Designing a minibinder against a YgjP-like metallopeptidase domain-containing protein

The binder covers a surface where helices lie beside an exposed strand edge. On this target, a YgjP-like metallopeptidase domain-containing protein, that surface includes a nonpolar patch bordered by glutamates and arginines.

Target sequence: MRVRADGTAHLSIPPRTSLAEARGFLEGHEAWLRTHVARRSQGTPDDGLVPLWGALVTLPAGTAPDELYRAELARALPAAVERAEEAVGARATAWQLRAMSTRWGSCTPRTGRIRVNVRLAAYPPTCLDYVLAHELTHLLEPSHNQRFHVLLARAYPNERAARALLRREARELAATGTSLPGNAAETRDL

Starting binder, 83 residues: MENTVEIFRRGDRITIMIPIYRPEDRDIIRTYQVGDDIYIIIRFYRRGRDYYVEVYYYNRRRGEFRLIQRLRYEEGDAFMVVQ

Here is the predicted structure of the unmutated complex.
């Protein structure tokens, strides 16, 4: 497997391999991808642009994408957490900001600790709000049962729309018209 | 530039934004005054292969000193701790 300058993995696969099989192979090499992205922190995407809060922006020289996303998440998180805590009616005591490959967040209800994927900073801001509400709801109901879904829907009525955005690639969203013209990275209501 | 610890207070809520330092041979200890006689103390240390951050609340006037959080971390992590 070879990593390109834009941080994408280049996978050599047999002809006629299904997309699902190829994705499974990439997911099985998560640690390898993490290492190679970190080693290429000095490289930039081909056009120097990355998605940030649903818009394409220039990646600052010498900055890895995940470093930008961590800083941006750290900047946004205090206010976003306060909004989500008010909406859900629950409070966490510690928030861990981490680059994660298989999920957008997690909650350890026993400790009140919530983990948040820094790559949420690549998506429209509503996606962050949704993930915070989702993980905070686990402090009230640890399981994904009917009670969980009722609580989440009350706290964040737009949860299905945000979830749909998260199933798409952040760069695609930023490129195809979900971004705001000329206002990358600034806070705006969507 | 190097990220730094940021602490801000709104009413009784103290929010502590913690970038991660990687201690080698010695603990890294940072002390921050966040009010009259109120301090936040942050200790970064390594135990074997694992890295930890501990956050303490110290109220000198009331004689209170307590551990708020002890968190295990990896390279690239950051934390927001709320007291």
């Amino acid at each position: 497997m070879r990593v390109r300058a834009d941080g994408t993995a280049h996978l050599s696969i047999p002809p006629r391999t299904s997309l699902a099989e190829a994705r499974g192979f990439l997911e099985g090499h998560e640690a390898w991808l993490r290492t190679h992205v970190a080693r290429r922190s000095q490289g930039t995407p081909d056009d120097g642009l990355v998605p940030l809060w649903g818009a394409l922006v220039t990646l600052p020289a010498g900055t890895a994408p995940d470093e930008l996303y961590r800083a941006e998440l750290a900047r946004a998180l205090p206010a976003a957490v306060e909004r989500a805590e008010e909406a859900v009616g629950a409070r966490a005591t510690a928030w861990q900001l981490r680059a994660m490959s298989t999920r957008w967040g997690s909650c350890t209800p026993r400790t009140g600790r919530i983990r948040v994927n820094v790559r949420l900073a690549a998506y429209p801001p509503t996606c962050l709000d949704y993930v915070l509400a989702h993980e905070l709801t686990h402090l009230l109901e640890p399981s994904h049962n009917q009670r969980f879904h009722v609580l989440l829907a009350r706290a964040y009525p737009n949860e299905r729309a945000a979830r749909a955005l998260l199933r798409r690639e952040a760069r695609e969203l930023a490129a195809t018209g979900t971004s705001l013209p000329g206002n990358a990275a600034e806070t705006r209501d969507l | 530039m190097e990220n730094t610890v940021e602490i801000f207070r709104r009413g009784d809520r103290i929010t502590i934004m913690i970038p991660i330092y990687r201690p080698e041979d010695r603990d890294i200890i940072r002390t921050y005054q966040v009010g009259d006689d109120i301090y936040i103390i942050i200790r970064f240390y390594r135990r074997g292969r694992d890295y930890y951050v501990e956050v303490y609340y110290y109220n000198r006037r009331r004689g209170e000193f307590r551990l708020i959080q002890r968190l295990r971390y990896e390279e690239g992590d950051a934390f927001m701790v709320v007291q």

All structures and outcomes here come from computation, and none has been checked by experiment.

At the start, the binder's seventh strand pairs with the target's strand edge, with backbone hydrogen bonds from binder Ala78, Met80 and Val82 to target Leu97, Trp95 and Thr93. Its first and second strands face the target helix, and its sixth reaches target Thr93 and Ala94. Replacements always refer to the binder.

Q: What happens with E75A, which trims a loop glutamate to alanine?

A: Predicted binding is greatly reduced, and the starting design stays. The variant has no reliable placement on the target. Binder Glu75 makes no lasting target contact to begin with, so the contacts do not explain the loss.

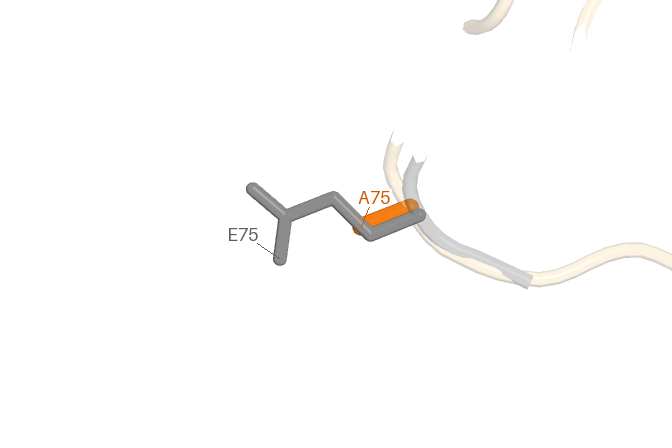
E75A, with the old side chain gray and the new one orange; target residues, blue in these close-ups, are too distant to appear here. Only one of the repeated predictions is pictured each time, with dashes for its possible hydrogen bonds; the description keeps to bonds found in a majority of the models.

Q: How does the design respond to Q69E, which adds a negative charge to the sixth strand?

A: Predicted binding is improved, and Q69E is carried forward. Like the glutamine, binder Glu69 hydrogen-bonds to target Thr93 and rests against Ala94, but it also forms a salt bridge with target Arg113. In this setting the charge pairing probably outweighs the packing lost between binder Met17 and target Pro78, and between binder Leu71 and target Ala94.

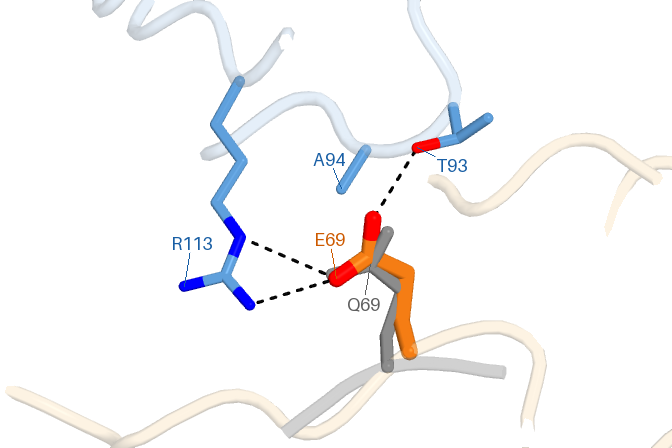
Q69E beside target Thr93, Ala94 and Arg113.

Q: With binder Glu69 in place, what does E75A do?

A: It scores far below the best design so far and is dropped. Again no dependable binding position emerges, although the glutamate has no steady target contact to lose.

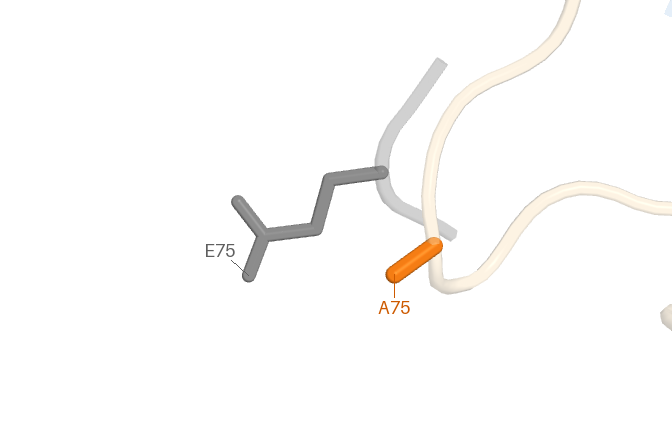
E75A, with no target residue near enough to draw.

Q: What follows from R13N, a shorter, neutral side chain on the second strand?

A: It is predicted to weaken binding sharply and is not kept. Binder Arg13 lies against target Glu82 and forms salt bridges with Glu82 and Glu85, whereas the asparagine variant cannot be placed with confidence. Arginine's reach and positive charge seem to suit this acidic stretch of helix, despite the like charge of target Arg91 nearby.

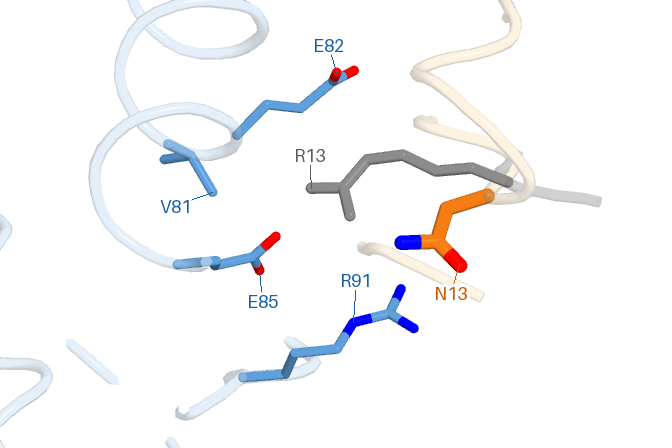
R13N with target Val81, Glu82, Glu85 and Arg91.

Q: How do R70L and L71F, neighbours on the sixth strand, fare together?

A: The pair scores far below the best design so far and is discarded. Binder Leu70 keeps the arginine's backbone hydrogen bond to target Arg113. Binder Phe71 touches target Ala94 as well as Arg113, which the leucine already meets, and the binder shifts. The lost charge or the bulkier ring could be responsible, but the contacts show no clear cause.

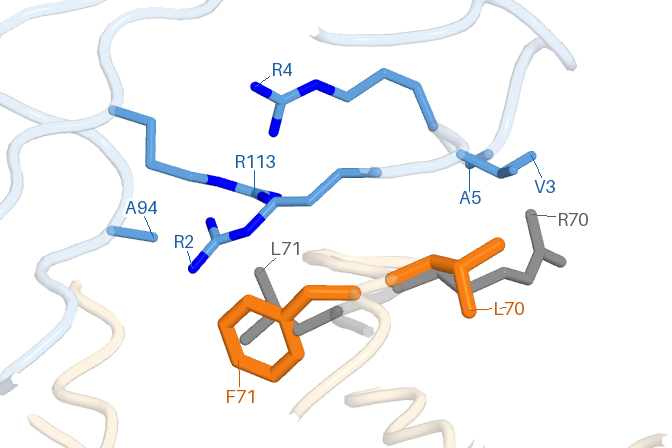
R70L and L71F, with target residues including Ala94 and Arg113.

Q: What about M17F on the second strand, combined with A78S and M80F on the seventh?

A: Predicted binding is greatly reduced, and none is retained. Beforehand, binder Met17 touches target Ala74, while binder Ala78 touches target Arg70 and pairs with the Leu97 backbone. Binder Met80 nestles among target Leu77, Pro78, Val81 and Trp95. Afterwards, the arrangement of the complex is uncertain. A rigid ring may fit that nonpolar hollow less well than flexible methionine, though either of the other replacements could also be at fault.

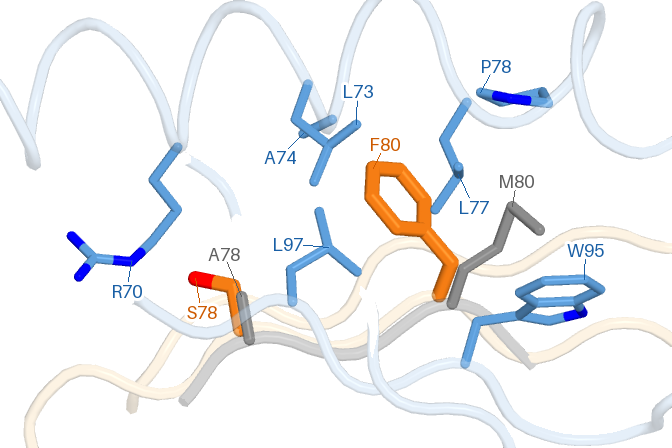
M80F and A78S, with target residues including Arg70, Leu77, Pro78, Trp95 and Leu97.

Q: What does P19F, an aromatic ring on the second strand, do?

A: It is predicted to strengthen binding and joins Q69E in the best design so far. The proline has no lasting target contact, but binder Phe19 lies against target Ala74 and Arg70, plausibly covering the alanine's methyl group and the arginine's hydrocarbon stem. As the binder shifts, its Ile20 gains a backbone hydrogen bond to target Arg70, and its Ala78 settles against target Leu97. Packing is lost between binder Glu74 and target Arg98, and between binder Asp77 and target Gln96.

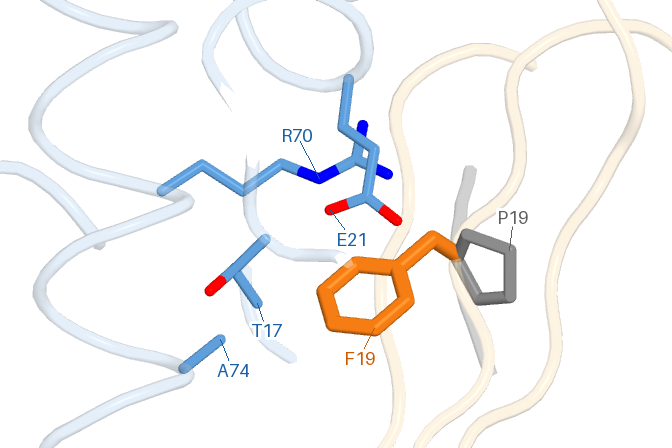
P19F with target Thr17, Glu21, Arg70 and Ala74.

Q: How does E75A behave in the design carrying binder Phe19?

A: Predicted binding is essentially unchanged, and the glutamate stays. The binder moves, but neither side chain holds a target contact. A replacement that is very costly in earlier rounds is now tolerated, perhaps because the contacts gained with Phe19 steady the interface.

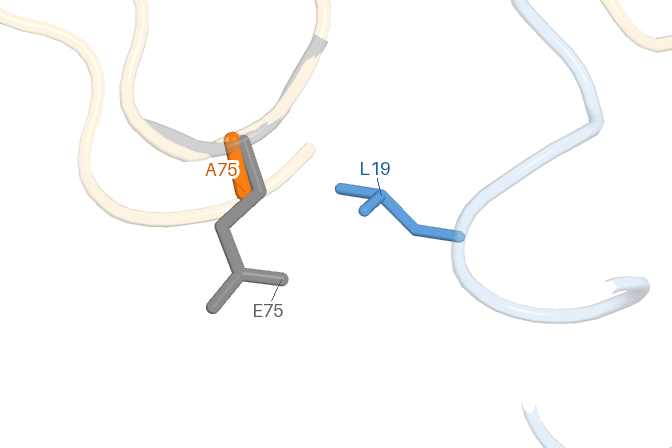
E75A with target Leu19.

Q: What comes of M1A at the chain's start, R10K on the first strand and I20V on the second?

A: Together they reduce predicted binding and are left behind. Binder position 1 stays clear of the target, Lys10 preserves the salt bridge to target Glu82, and binder Val20 preserves the backbone hydrogen bond to target Arg70. With those contacts intact, the cause is unresolved.

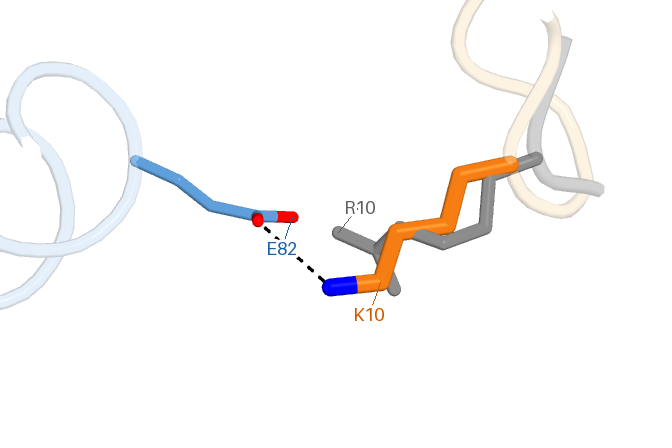
R10K beside target Glu82.

Q: What is the effect of D36M in a loop, together with V81W on the seventh strand?

A: This round scores far below the best design so far, which stands. Binder position 36 has no steady target contact in either form. Binder Val81 only grazes target Thr93 and Ala94, while the tryptophan presses on Ala94. The binder shifts, losing the salt bridge from its Arg13 to target Glu82 and the hydrogen bonds from its Glu69 and Arg70 to target Thr93 and Arg113. The large ring may push these partners apart, although it is not tested alone.

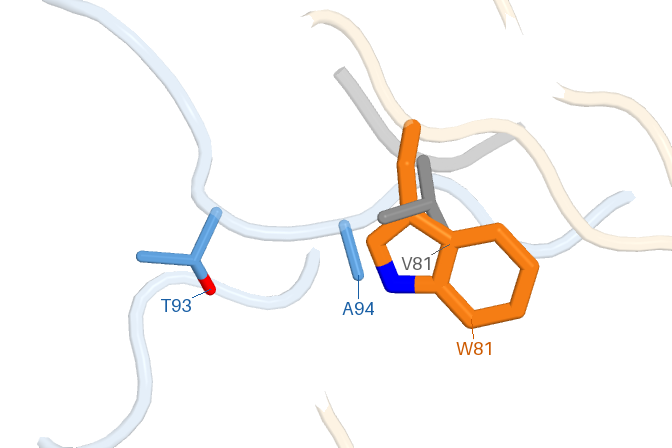
V81W with target Thr93 and Ala94.

Q: What does I16V, one carbon fewer on the second strand, do?

A: Predicted binding stays about level, so binder Ile16 remains. The binder's position changes, but neither residue steadily engages the target. Both are branched, nonpolar and suited to strands, which may explain the tolerance.

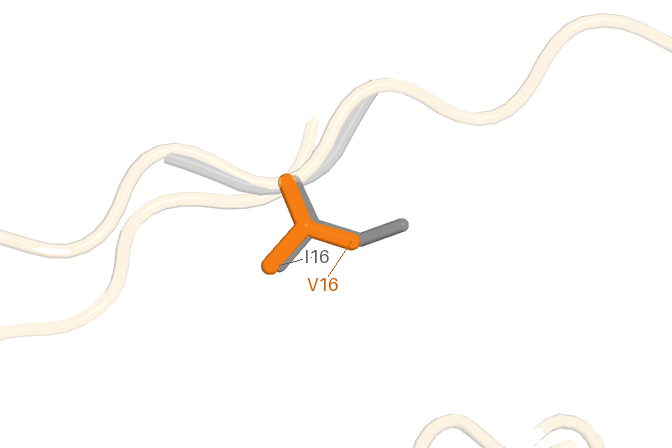
I16V, with no target residue close enough to show.

Q: What happens when R13Y on the second strand accompanies M80W and V82Y on the seventh?

A: Predicted binding falls steeply, and all are dropped. The variant finds no trustworthy placement. Tyrosine removes the charge that binder Arg13 offers target Glu82 and Glu85, and tryptophan adds bulk where binder Met80 fits among target Leu77, Pro78, Val81 and Trp95. Binder Val82 only brushes target Arg91 and Thr93. The result agrees with earlier rounds at positions 13 and 80, without isolating either.

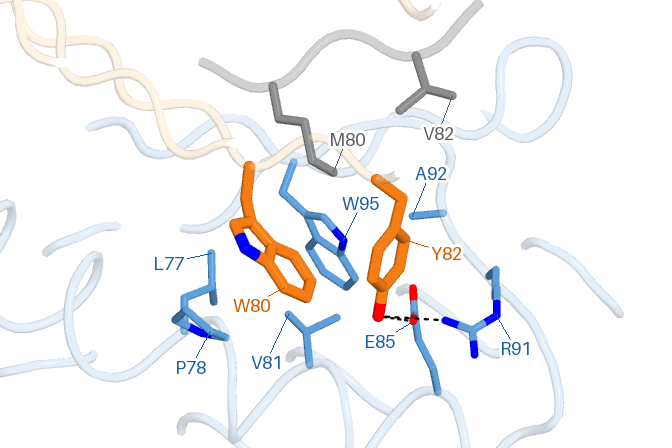
M80W and V82Y, with target residues including Leu77, Pro78, Val81, Arg91 and Trp95.

Q: And what about I28V on the third strand?

A: It scores about the same as the best design so far and is not adopted. The binder repositions, with neither isoleucine nor valine making a lasting target contact here. Binder position 28 appears to tolerate a small trim.

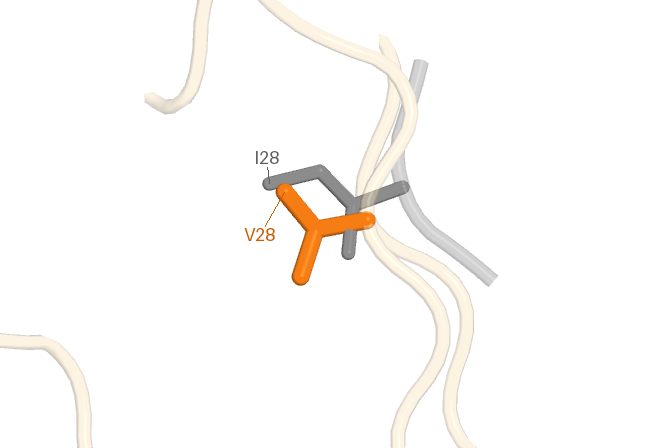
I28V, with no target residue within drawing range.

Q: How do Y21N in a loop and L71M on the sixth strand fare?

A: They improve predicted binding, and both are carried forward. Binder Tyr21 scarcely reaches target Arg70, whereas Asn21 hydrogen-bonds to it in a shifted complex. Binder Met71 rests on target Arg113, as the leucine does. An amide oxygen is a natural partner for arginine, so the new bond is a plausible contributor, but the replacements are not tested separately.

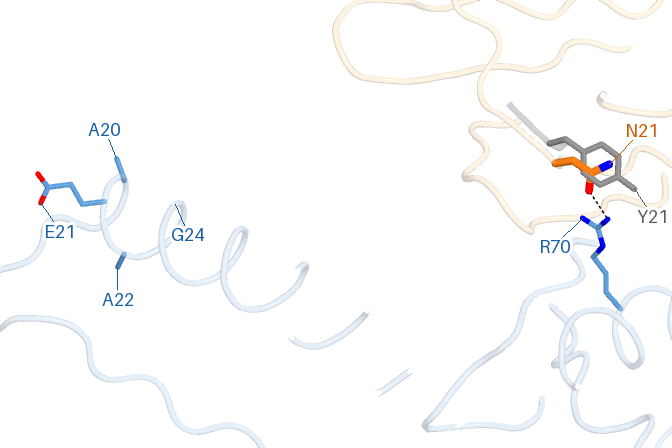
Y21N, with target residues including Glu21 and Arg70.

Q: What results from T15I on the second strand, with E69Q and M71L restoring the original sixth strand?

A: The combination scores above the best design so far and is kept. Binder Ile15, like the threonine, only skims target Pro78, and binder Leu71 keeps the contact with target Arg113. Binder Gln69 trades the salt bridge with Arg113 for a hydrogen bond, retains its contacts with target Thr93 and Ala94, and adds a bond to the Thr93 backbone. Elsewhere, binder Arg10 gains packing against target Pro78 and Ala79, while binder Val82 loses its backbone pairing with target Thr93. No single replacement can take the credit, but a negative charge at position 69 appears dispensable here.

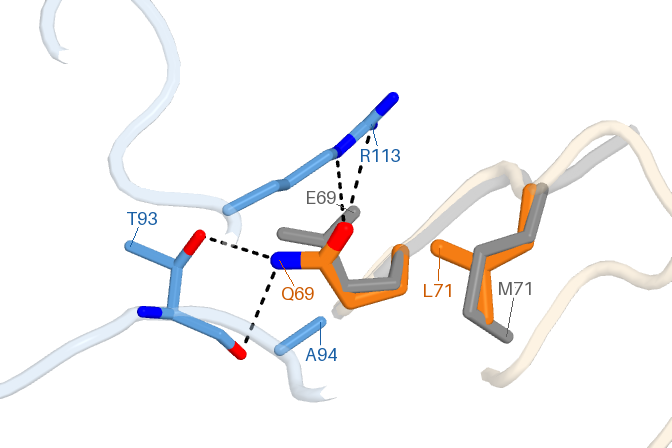
E69Q and M71L with target Thr93, Ala94 and Arg113.

This design is the best overall. It differs from the start by T15I, P19F and Y21N, scores far above it, and has a confidently predicted interface.

Final sequence: MENTVEIFRRGDRIIIMIFINRPEDRDIIRTYQVGDDIYIIIRFYRRGRDYYVEVYYYNRRRGEFRLIQRLRYEEGDAFMVVQ

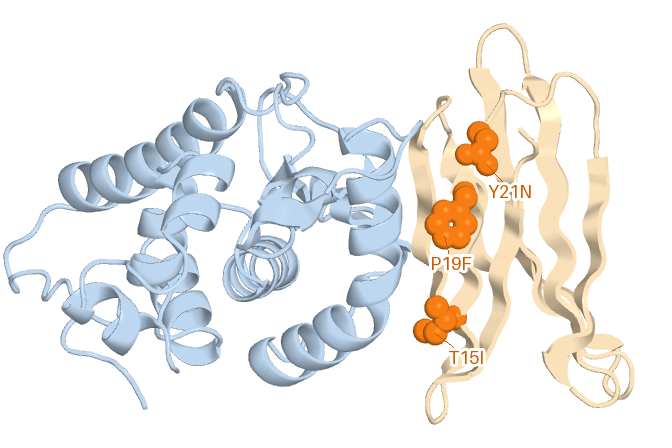
The final complex, with the target pale blue, the binder pale orange and the side chains that differ from the start as orange spheres.

The predictions favor a binder strand that pairs with the backbone of target Trp95 and Leu97, with small Ala78 and flexible, nonpolar Met80 on the binder side. Along the target helix they favor arginines at binder positions 10 and 13, facing target Glu82 and Glu85, and an aromatic ring at binder position 19, covering target Arg70 and Ala74. The target's arginines suit polar partners: binder Asn21 for Arg70, binder Glu74 and Asp77 for Arg98, and glutamine or glutamate at binder position 69 for Arg113.

The predictions argue against removing binder Arg13 and, less certainly because these replacements come in groups, against aromatic bulk at binder positions 71, 80 and 81. They also favor keeping binder Glu75, whose removal is tolerated only in the design that already carries Phe19.